The site addressed here on human lysosomal thioesterase PPT2 poses a mixed chemical problem. Aromatic and proline side chains lie among charges of both signs and exposed loop backbone, so an antibody Fv must cover nonpolar surface without leaving buried polar groups unpaired. Every structure and effect below is computed, and none rests on a binding measurement.

Target sequence: SYKPVIVVHGLFDSSYSFRHLLEYINETHPGTVVTVLDLFDGRESLRPLWEQVQGFREAVVPIMAKAPQGVHLICYSQGGLVCRALLSVMDDHNVDSFISLSSPQMGQYGDTDYLKWLFPTSMRSNLYRICYSPWGQEFSICNYWHDPHHDDLYLNASSFLALINGERDHPNATVWRKNFLRVGHLVLIGGPDDGVITPWQSSFFGFYDANETVLEMEEQLVYLRDSFGLKTLLARGAIVRCPMAGISHTAWHSNRTLYETCIEPWLS

Starting Fv: VH: QVQLVQSGAEVKKPGSSVKVSCKASGGTFSNYAISWVRQAPGQGLEYLGYIIPIYGTANYNEKFKGRVTITADKSTSTAYMELSSLRSEDTAVYYCARGSKYFDSTPYYMDVWGQGTMVTVSS VL: DVVMTQSPLSLPVTLGQPASISCRSSQSLVHSDGNTYLYWFQQRPGQSPRRLIYKVSNRDSGVPDRFSGSGSGTDFTLKISRVEAEDVGVYYCMQGTYWPPTFGQGTKLEIK

Predicted starting complex, target first:
């Protein structure tokens, strides 16, 4: 039989969004227990990411306990950051495949409709004034805002992303790295036609330098220093990169070809 | 200084396949998107798809009903476009074109073009 | 697909006179990164297309300064300040903001 699958949704999202993904899993892996976590839905997805991590942790513990053979995580958009933090803070997780579905793993630096709803007078060039304040860090989207032109403020103010990336000294960094390295496979999914994740290469741990030139994962300081285990995972052959063009941000969980190519092989 | 040199003209029968090559010289290959565009005689330009060799990802215009495949060989700096189930309306000049580095937000710059490959489909 | 509409489709011009080609998109071409991915290409008879302008107004290296691009949102223009004999050919606009990239119909520039 197949390992249970846990699904974690993204910003302004809910469990309903994954109905097509559930259908695909049922067709190819009949009998698989799939749990789409119905927490922090809609506006609740704006709560601080550490609060979300704690809530999702409490939800996954009983699921993992019932499945000593392991589980898989499929984590979409903002949910991929929640899941990565879960893998770092849980010393007893039994996750085999962590499938990151178009998640802003190295952060976000884009003018999107989401940001216009939240901060209608702001633009990406000045949003750092809000996000890198104690008040701004109470919003999830600011927890992974990554302005390449204000890296000093990011490194000082980020309450989430700079910490889980090991970009700022933290007493738990060694333990978090050890825990994250217990994952069997890290499956990175994203593509150039996403339209929301900016740069789209953030889903593959790439990100802008100060000139807005994208540096790949292997060029990032967090990779080179192996701050949270990316270099170790790549050396083990545990990182799977599955880019797919032609898919918009809201279509990753409802595209059959994407599922068959990038997700299905990892749901053992 | 980057040059794109394409394979030679081809004459094909309906129902067969054609594979056109596009070899890059004079620069880094894997970090650049390679696009394919065609032009039927006397007609405008039609975008077929692209590949980003460093990621190995390709995207295809849906108009071709899954008949197009775009690949790349990083070791030889060569991209390939294969079109199957050829029809007479596929008669066209097929161009490869290179954009700026893949590090841009979109891969579709197409600043360097190959010389074109005439593919004639006749019964 | 984003529809790109060029006008005119045929543009006879007297040597030395200005020329202007319009391109309109069916939706805004402003990308989430703040850029507008609108391009102009020139295809001389019997030749491959050549890019003239990228991101609305940026002239490629080697393109004469008599070519200029302008516009925003959905409306864009390519101007040639003084048409020369070598400018004969077909001009295409293209958008690269949305998949798939799409071209205008082309504008055939001819000398009267």
């Amino acid at each position: 039989s197949y390992k249970p699958v846990i699904v974690v949704h993204g910003l302004f999202d809910s469990s309903y969004s994954f109905r097509h993904l559930l259908e695909y899993i049922n067709e190819t892996h009949p009998g698989t227990v799939v749990t789409v976590l119905d927490l922090f839905d809609g506006r609740e997805s704006l709560r601080p990411l550490w609060e979300q991590v704690q809530g999702f942790r409490e939800a996954v513990v009983p699921i993992m306990a019932k499945a000593p053979q392991g589980v898989h995580l499929i984590c979409y958009s903002q949910g991929g950051l929640v899941c990565r933090a879960l893998l770092s803070v849980m010393d007893d997780h039994n996750v085999d495949s962590f499938i990151s579905l178009s998640s802003p793993q190295m952060g976000q630096y884009g003018d999107t409709d989401y940001l216009k709803w939240l901060f209608p007078t702001s633009m990406r060039s000045n949003l750092y004034r809000i996000c890198y304040s104690p008040w701004g860090q109470e919003f999830s989207i600011c927890n992974y805002w990554h302005d390449p032109h204000h890296d000093d403020l990011y490194l000082n103010a980020s309450s989430f992303l700079a910490l889980i990336n090991g970009e700022r000294d933290h007493p738990n960094a060694t333990v978090w790295r050890k825990n994250f390295l217990r994952v069997g496979h890290l499956v990175l999914i994203g593509g150039p036609d996403d339209g929301v994740i900016t740069p789209w290469q953030s889903s593959f741990f790439g990100f802008y330098d100060a000139n807005e030139t994208v540096l790949e994962m292997e060029e990032q300081l967090v990779y080179l220093r192996d701050s949270f285990g990316l270099k170790t995972l790549l050396a083990r052959g545990a990182i799977v990169r599955c880019p797919m063009a032609g898919i918009s941000h809201t279509a990753w969980h409802s595209n059959r070809t994407l599922y068959e190519t990038c997700i299905e092989p990892w749901l053992s | 200084q980057v040059q794109l040199v394409q394979s030679g003209a081809e004459v094909k029968k309906p129902g067969s396949s054609v594979k056109v090559s596009c070899k890059a010289s004079g620069g880094t290959f894997s970090n650049y998107a390679i696009s394919w565009v065609r032009q039927a005689p006397g007609q405008g330009l039609e975008y077929l798809g692209y590949i980003i060799p460093i990621y190995g990802t390709a995207n295809y215009n849906e108009k071709f009903k899954g008949r197009v495949t775009i690949t790349a060989d990083k070791s030889t700096s060569t991209a390939y476009m294969e079109l199957s189930s050829l029809r007479s309306e596929d008669t066209a000049v097929y161009y490869c074109a290179r954009g700026s580095k893949y590090f841009d937000s979109t891969p579709y710059y197409m600043d360097v073009w190959g010389q074109g490959t005439m593919v004639t489909v006749s019964s | 697909d984003v529809v790109m509409t060029q006008s005119p489709l045929s543009l006879p011009v007297t040597l030395g006179q200005p020329a202007s080609i319009s391109c309109r998109s069916s939706q805004s071409l402003v990308h989430s990164d703040g850029n507008t991915y609108l391009y102009w290409f020139q295809q001389r008879p019997g030749q491959s297309p050549r890019r003239l302008i990228y991101k609305v107004s940026n002239r490629d290296s080697g393109v004469p300064d008599r070519f200029s691009g302008s516009g925003s949102g959905t409306d864009f223009t390519l101007k040639i300040s003084r048409v020369e004999a070598e400018d004969v050919g077909v001009y295409y606009c293209m958008q690269g903001t949305y998949w798939p990239p799409t071209f205008g119909q082309g504008t055939k520039l001819e000398i009267k």

Heavy- and light-chain residues carry the prefixes H: and L:, and target residues carry none. Numbering is sequential along each chain. Each variant is compared with the reference, the best design up to that point.

## Variant 1

H:D104E, in CDR-H3, has a neutral predicted effect. It lengthens an acidic side chain, but neither the starting Fv nor the variant can be placed reliably on PPT2. The start remains the reference.

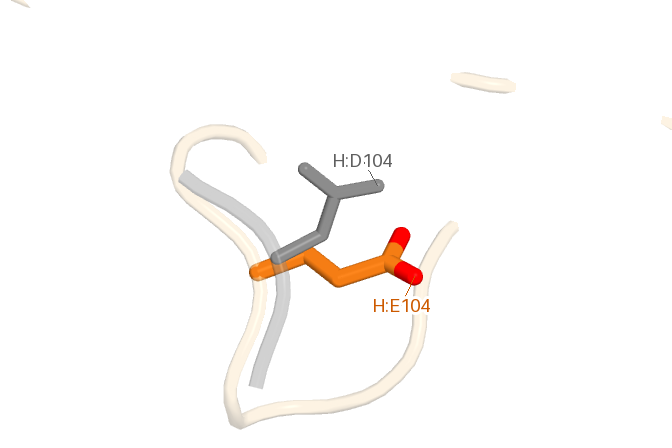
H:D104E is shown with the old side chain gray and the new one orange; target residues, blue in other close-ups, are too distant to appear. Each close-up shows one of several predicted models, with close polar atoms joined by dashes; a bond that most other predictions lack is treated as absent in the text.

## Variant 2

H:I54E and H:N59H, both in CDR-H2, bring no predicted change. An acid replaces a hydrophobe and an imidazole replaces an amide, yet the binding mode stays undefined. Neither mutation is kept.

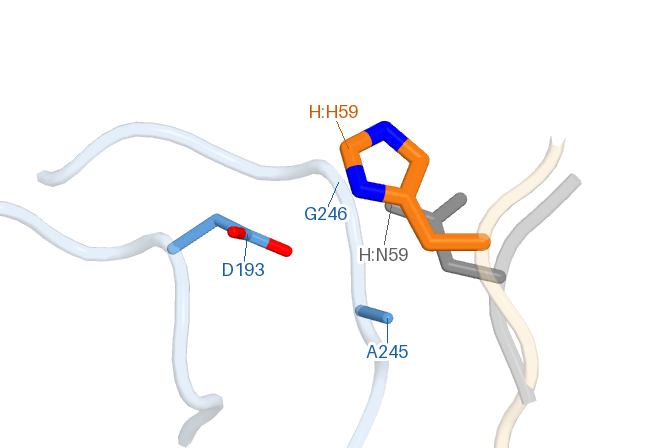
H:N59H is shown with target residues D193, A245 and G246.

## Variant 3

H:I54D in CDR-H2 and H:S105W in CDR-H3 leave the prediction equally poor. There is still no trustworthy complex in which to interpret the new acid or indole, and both are dropped.

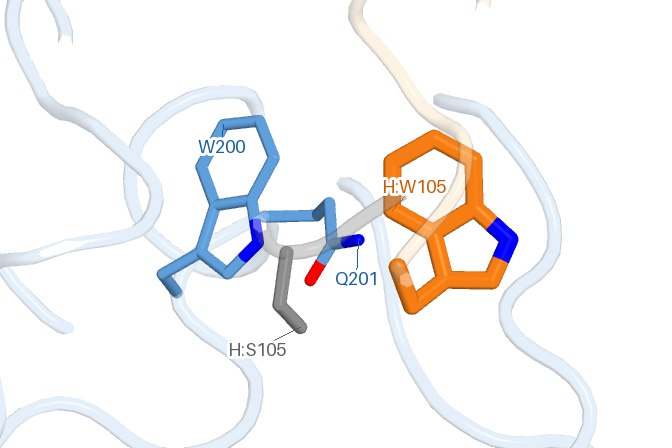
H:S105W is shown with target W200 and Q201, the old binder overlaid on the new pose.

## Variant 4

H:A33Y in CDR-H1 and L:H31R in CDR-L1 produce a large predicted gain. The Fv now adopts a defined pose, in which H:Y33 rests against A245, while L:R31 hydrogen-bonds to the P192 backbone and forms a salt bridge with D193. Arginine's reach and charge plausibly suit this acidic loop, and tyrosine offers more packing surface than alanine, although their contributions are not separated here. This variant becomes the reference.

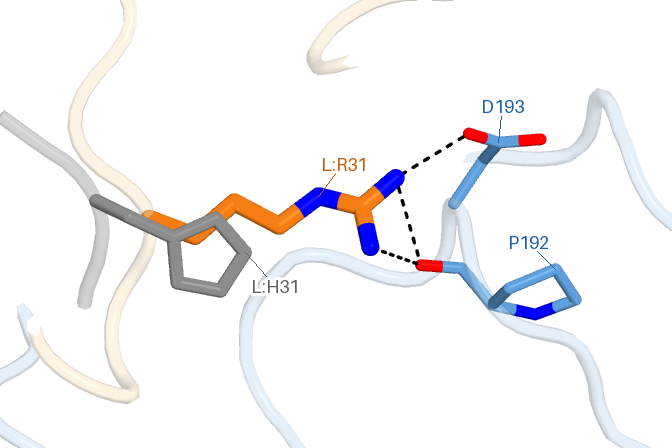
L:H31R is shown with target P192 and D193.

## Variant 5

H:I52M and H:Y55I in CDR-H2, with L:S32E in CDR-L1, cause a large predicted loss. In the reference, H:I52 and H:Y55 cover P243, the tyrosine also meets R241, and L:S32 hydrogen-bonds to T198 and, through its main chain, to the D111 backbone. The variant no longer docks reliably. Disturbed packing around the proline or the added charge could be responsible, and all three mutations are discarded.

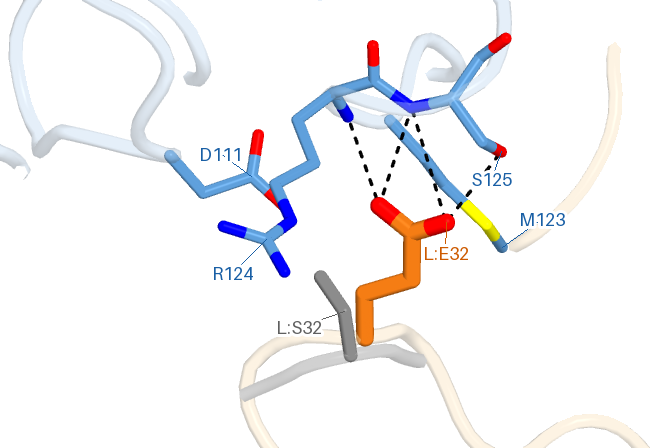
L:S32E is shown with target D111, M123, R124 and S125, the old binder overlaid on the new pose.

## Variant 6

H:A58T, H:P107I, H:Y108V and L:S32Y are together about neutral in prediction. H:T58 stays peripheral, and H:I107 lies against P192 as the proline does. H:V108 gives up the tyrosine's packing and hydrogen bond with D193, but H:Y109 now bonds to that acid.

L:Y32 trades the serine's partners for packing against G195 and V196 and hydrogen bonds to the G195 and I197 backbone. The L:R31 salt bridge and the bond from L:D33 to R124 disappear. New contacts may offset lost ones, and the reference stands.

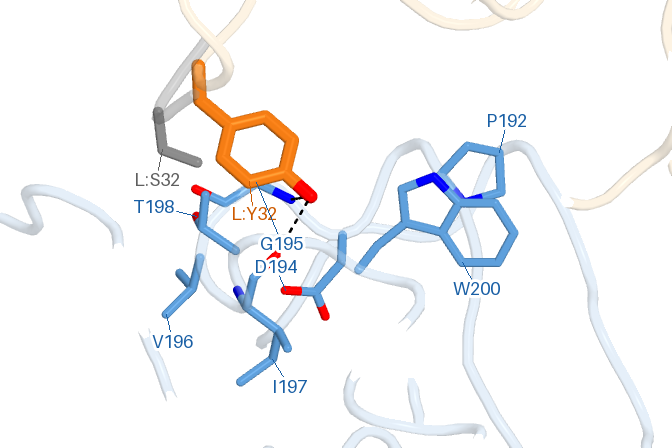
L:S32Y is shown with target residues including G195, V196, I197 and T198.

## Variant 7

For H:I54E, H:Y102W, L:S32N and L:D33R, the predicted effect is positive. Where H:Y102 meets only P243, the larger tryptophan also reaches W200, F204 and R241, and neighbouring H:F103 gains packing with Q201 and V214. L:N32 replaces the serine's bonds with one to the G195 backbone, while H:54 has no persistent contact before or after.

L:R33 touches T198 and hydrogen-bonds to Y208, but loses the bond to R124 and brings a like charge near it. Broader aromatic packing may outweigh that repulsion, though no mutation is isolated. All four enter the reference.

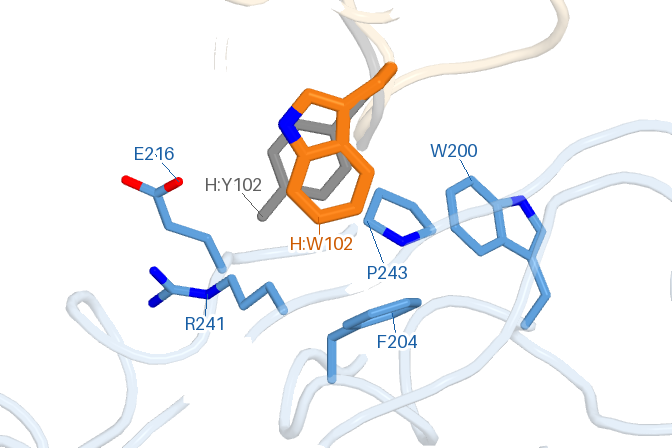
H:Y102W is shown with target W200, F204, E216, R241 and P243.

## Variant 8

H:N31T, H:G56S and L:N32Y leave the prediction essentially unchanged. Neither heavy-chain position engages the target steadily, before or after mutation. L:Y32 exchanges the G195 bond for packing with G110 and D111 and a bond to the D111 backbone, while H:W102 loses contact with R241. The exchange appears even, and none of the mutations is retained.

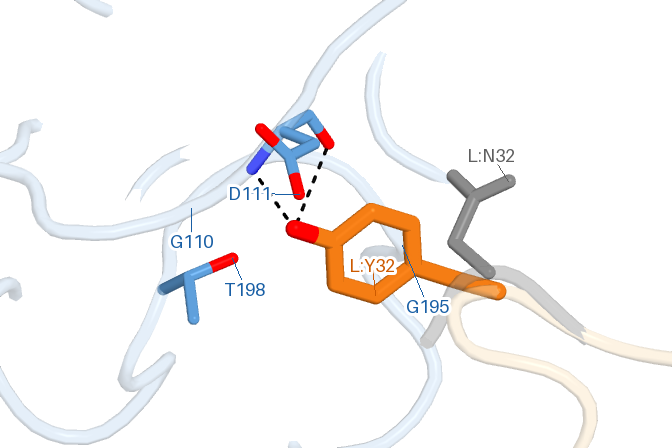
L:N32Y is shown with target G110, D111, G195 and T198.

## Variant 9

H:F103L and the reversion L:R33D yield a predicted gain. Leucine keeps the contacts with Q201 and E216, including the backbone hydrogen bond to Q201, but lies against W200 and F204 instead of V214 and L215. L:D33 recovers its backbone hydrogen bond to R124.

Elsewhere, H:S105 bonds to Q201 and H:T57 shifts from T261 to P243 and M244, while H:W102 releases W200 and H:K65 releases T257. Relief of repulsion near R124 and a better hydrophobic fit are both plausible causes. Both mutations are carried forward.

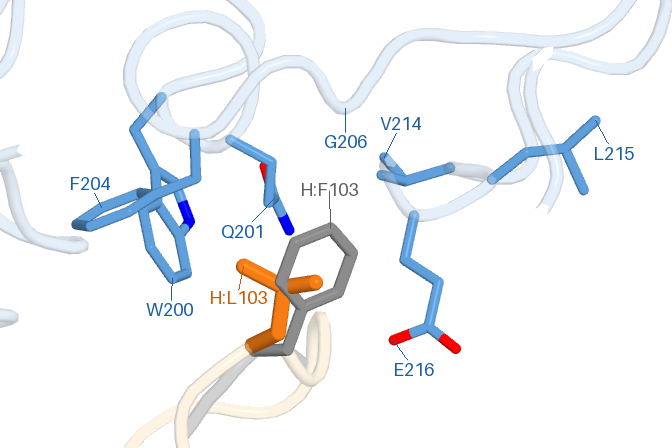
H:F103L is shown with target residues including W200, Q201, F204, V214 and E216.

## Variant 10

H:K101R, in CDR-H3, has a negative predicted effect. The lysine has no lasting target contact, and arginine only grazes E216, so the local contacts do not explain the result. The cause may be indirect, since H:T57 slips back from P243 and M244 to T261 and H:L103 cedes W200 to H:W102. Lysine stays.

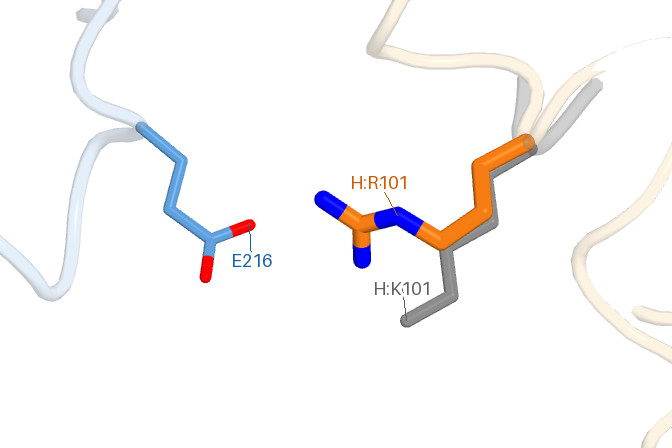
H:K101R is shown with target E216.

## Variant 11

L:N32Y on its own gives a predicted loss. In the current reference, asparagine hydrogen-bonds to T198 and the backbone of G195 and V196. Tyrosine spreads along G195 to T198 and bonds to the I197 backbone, but forfeits the amide's bonds, and L:D33 loses its bond to R124.

The compact amide appears to fit this loop better and is kept. The neutral results with tyrosine in variants 6 and 8 may reflect their different backgrounds and accompanying mutations.

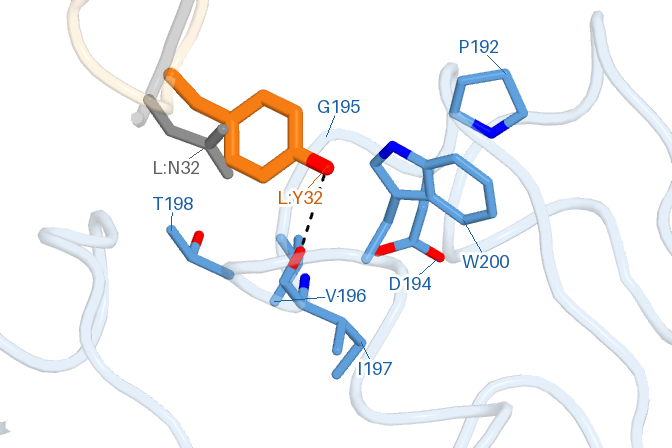
L:N32Y is shown beside target residues including G195, V196, I197 and T198.

## Variant 12

With L:R31L, the predicted effect is strongly negative. Leucine can form neither the hydrogen bond to the P192 backbone nor the salt bridge with D193, and merely brushes G195. H:L103 also loses W200 and F204.

This single mutation suggests that arginine, which is retained, anchors the wider interface. The salt bridge may not be the whole reason, because variant 6 tolerates its loss while keeping arginine against P192.

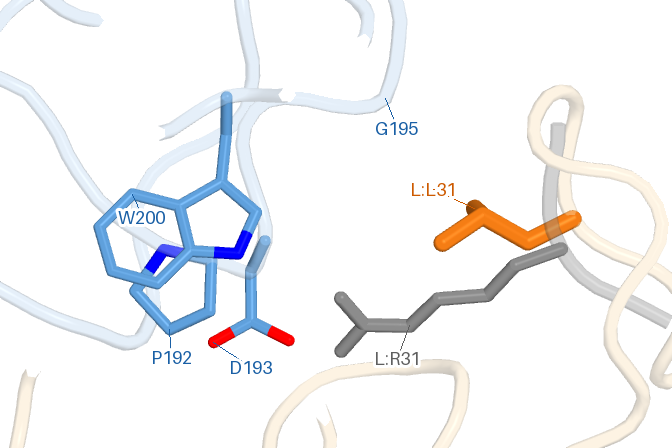
L:R31L is shown with target P192, D193, G195 and W200.

## Variant 13

H:Y50I, H:G56S and H:L103F make little predicted difference. H:I50 still contacts A245 but lacks the tyrosine's bond to its backbone, H:S56 remains marginal near T261, and H:F103 returns to V214 and L215. H:Y33 moves from A245 to P192, H:N59 gains M244, and L:N32 loses its bonds to V196 and T198.

The reference is unchanged. Phenylalanine seems acceptable at H:103 in this combination, which cautions against crediting leucine alone for variant 9.

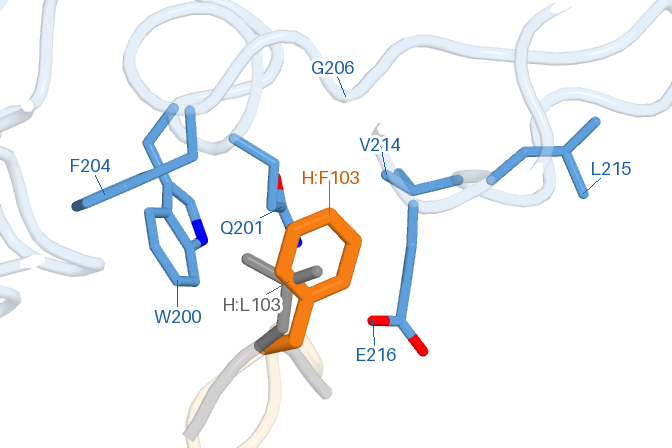
H:L103F is shown with target residues including Q201, F204, V214, L215 and E216.

## Variant 14

L:D33T results in a predicted loss. Threonine gives up the backbone hydrogen bond to R124 and only skims R124, T198 and Y208, while adjacent L:N32 loses its bonds to G195 and V196. Aspartate, which is kept, may both complement the charge of R124 and help position CDR-L1.

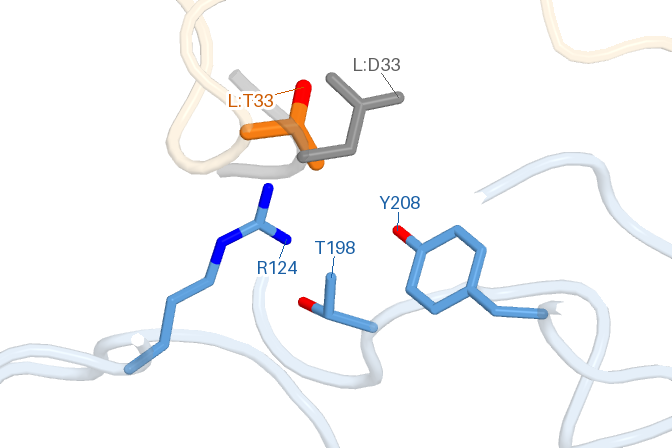
L:D33T is shown with target R124, T198 and Y208.

## Final design and site preferences

Variant 9 is the best design overall, with a confidently modelled interface and a large predicted gain over the start. It carries H:A33Y, H:I54E, H:Y102W, H:F103L, L:H31R and L:S32N.

Final Fv: VH: QVQLVQSGAEVKKPGSSVKVSCKASGGTFSNYYISWVRQAPGQGLEYLGYIIPEYGTANYNEKFKGRVTITADKSTSTAYMELSSLRSEDTAVYYCARGSKWLDSTPYYMDVWGQGTMVTVSS VL: DVVMTQSPLSLPVTLGQPASISCRSSQSLVRNDGNTYLYWFQQRPGQSPRRLIYKVSNRDSGVPDRFSGSGSGTDFTLKISRVEAEDVGVYYCMQGTYWPPTFGQGTKLEIK

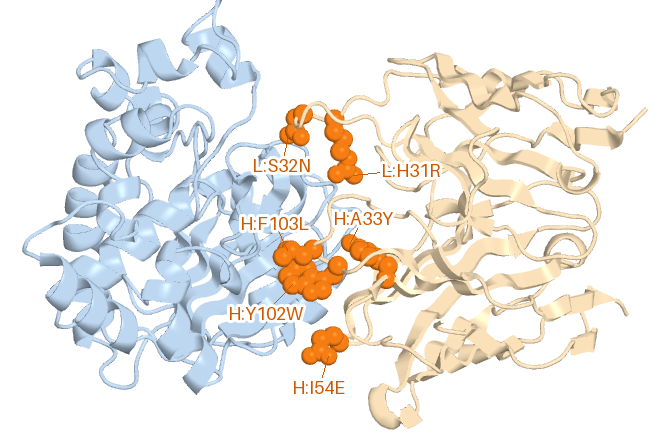
The final complex is shown with PPT2 pale blue, the Fv pale orange, and side chains that differ from the start as orange spheres.

The predictions most clearly favor a polar CDR-L1: arginine at L:31 for P192 and D193, a compact amide at L:32 for the G195 to T198 loop, and aspartate at L:33 beside R124. Each preference is supported by a single mutation.

On less direct evidence, they favor heavy-chain packing, with a large aromatic at H:102 against F204, R241 and P243, a hydrophobe at H:103, H:I52 and H:Y55 over P243, and H:Y33 against A245. Modelled hydrogen bonds from H:Y50, H:T57, H:N59, H:S105 and H:Y108 supplement this packing.

The predictions disfavor leucine at L:31, tyrosine alone at L:32, threonine at L:33, arginine at H:101, and the combination of H:I52M, H:Y55I and L:S32E.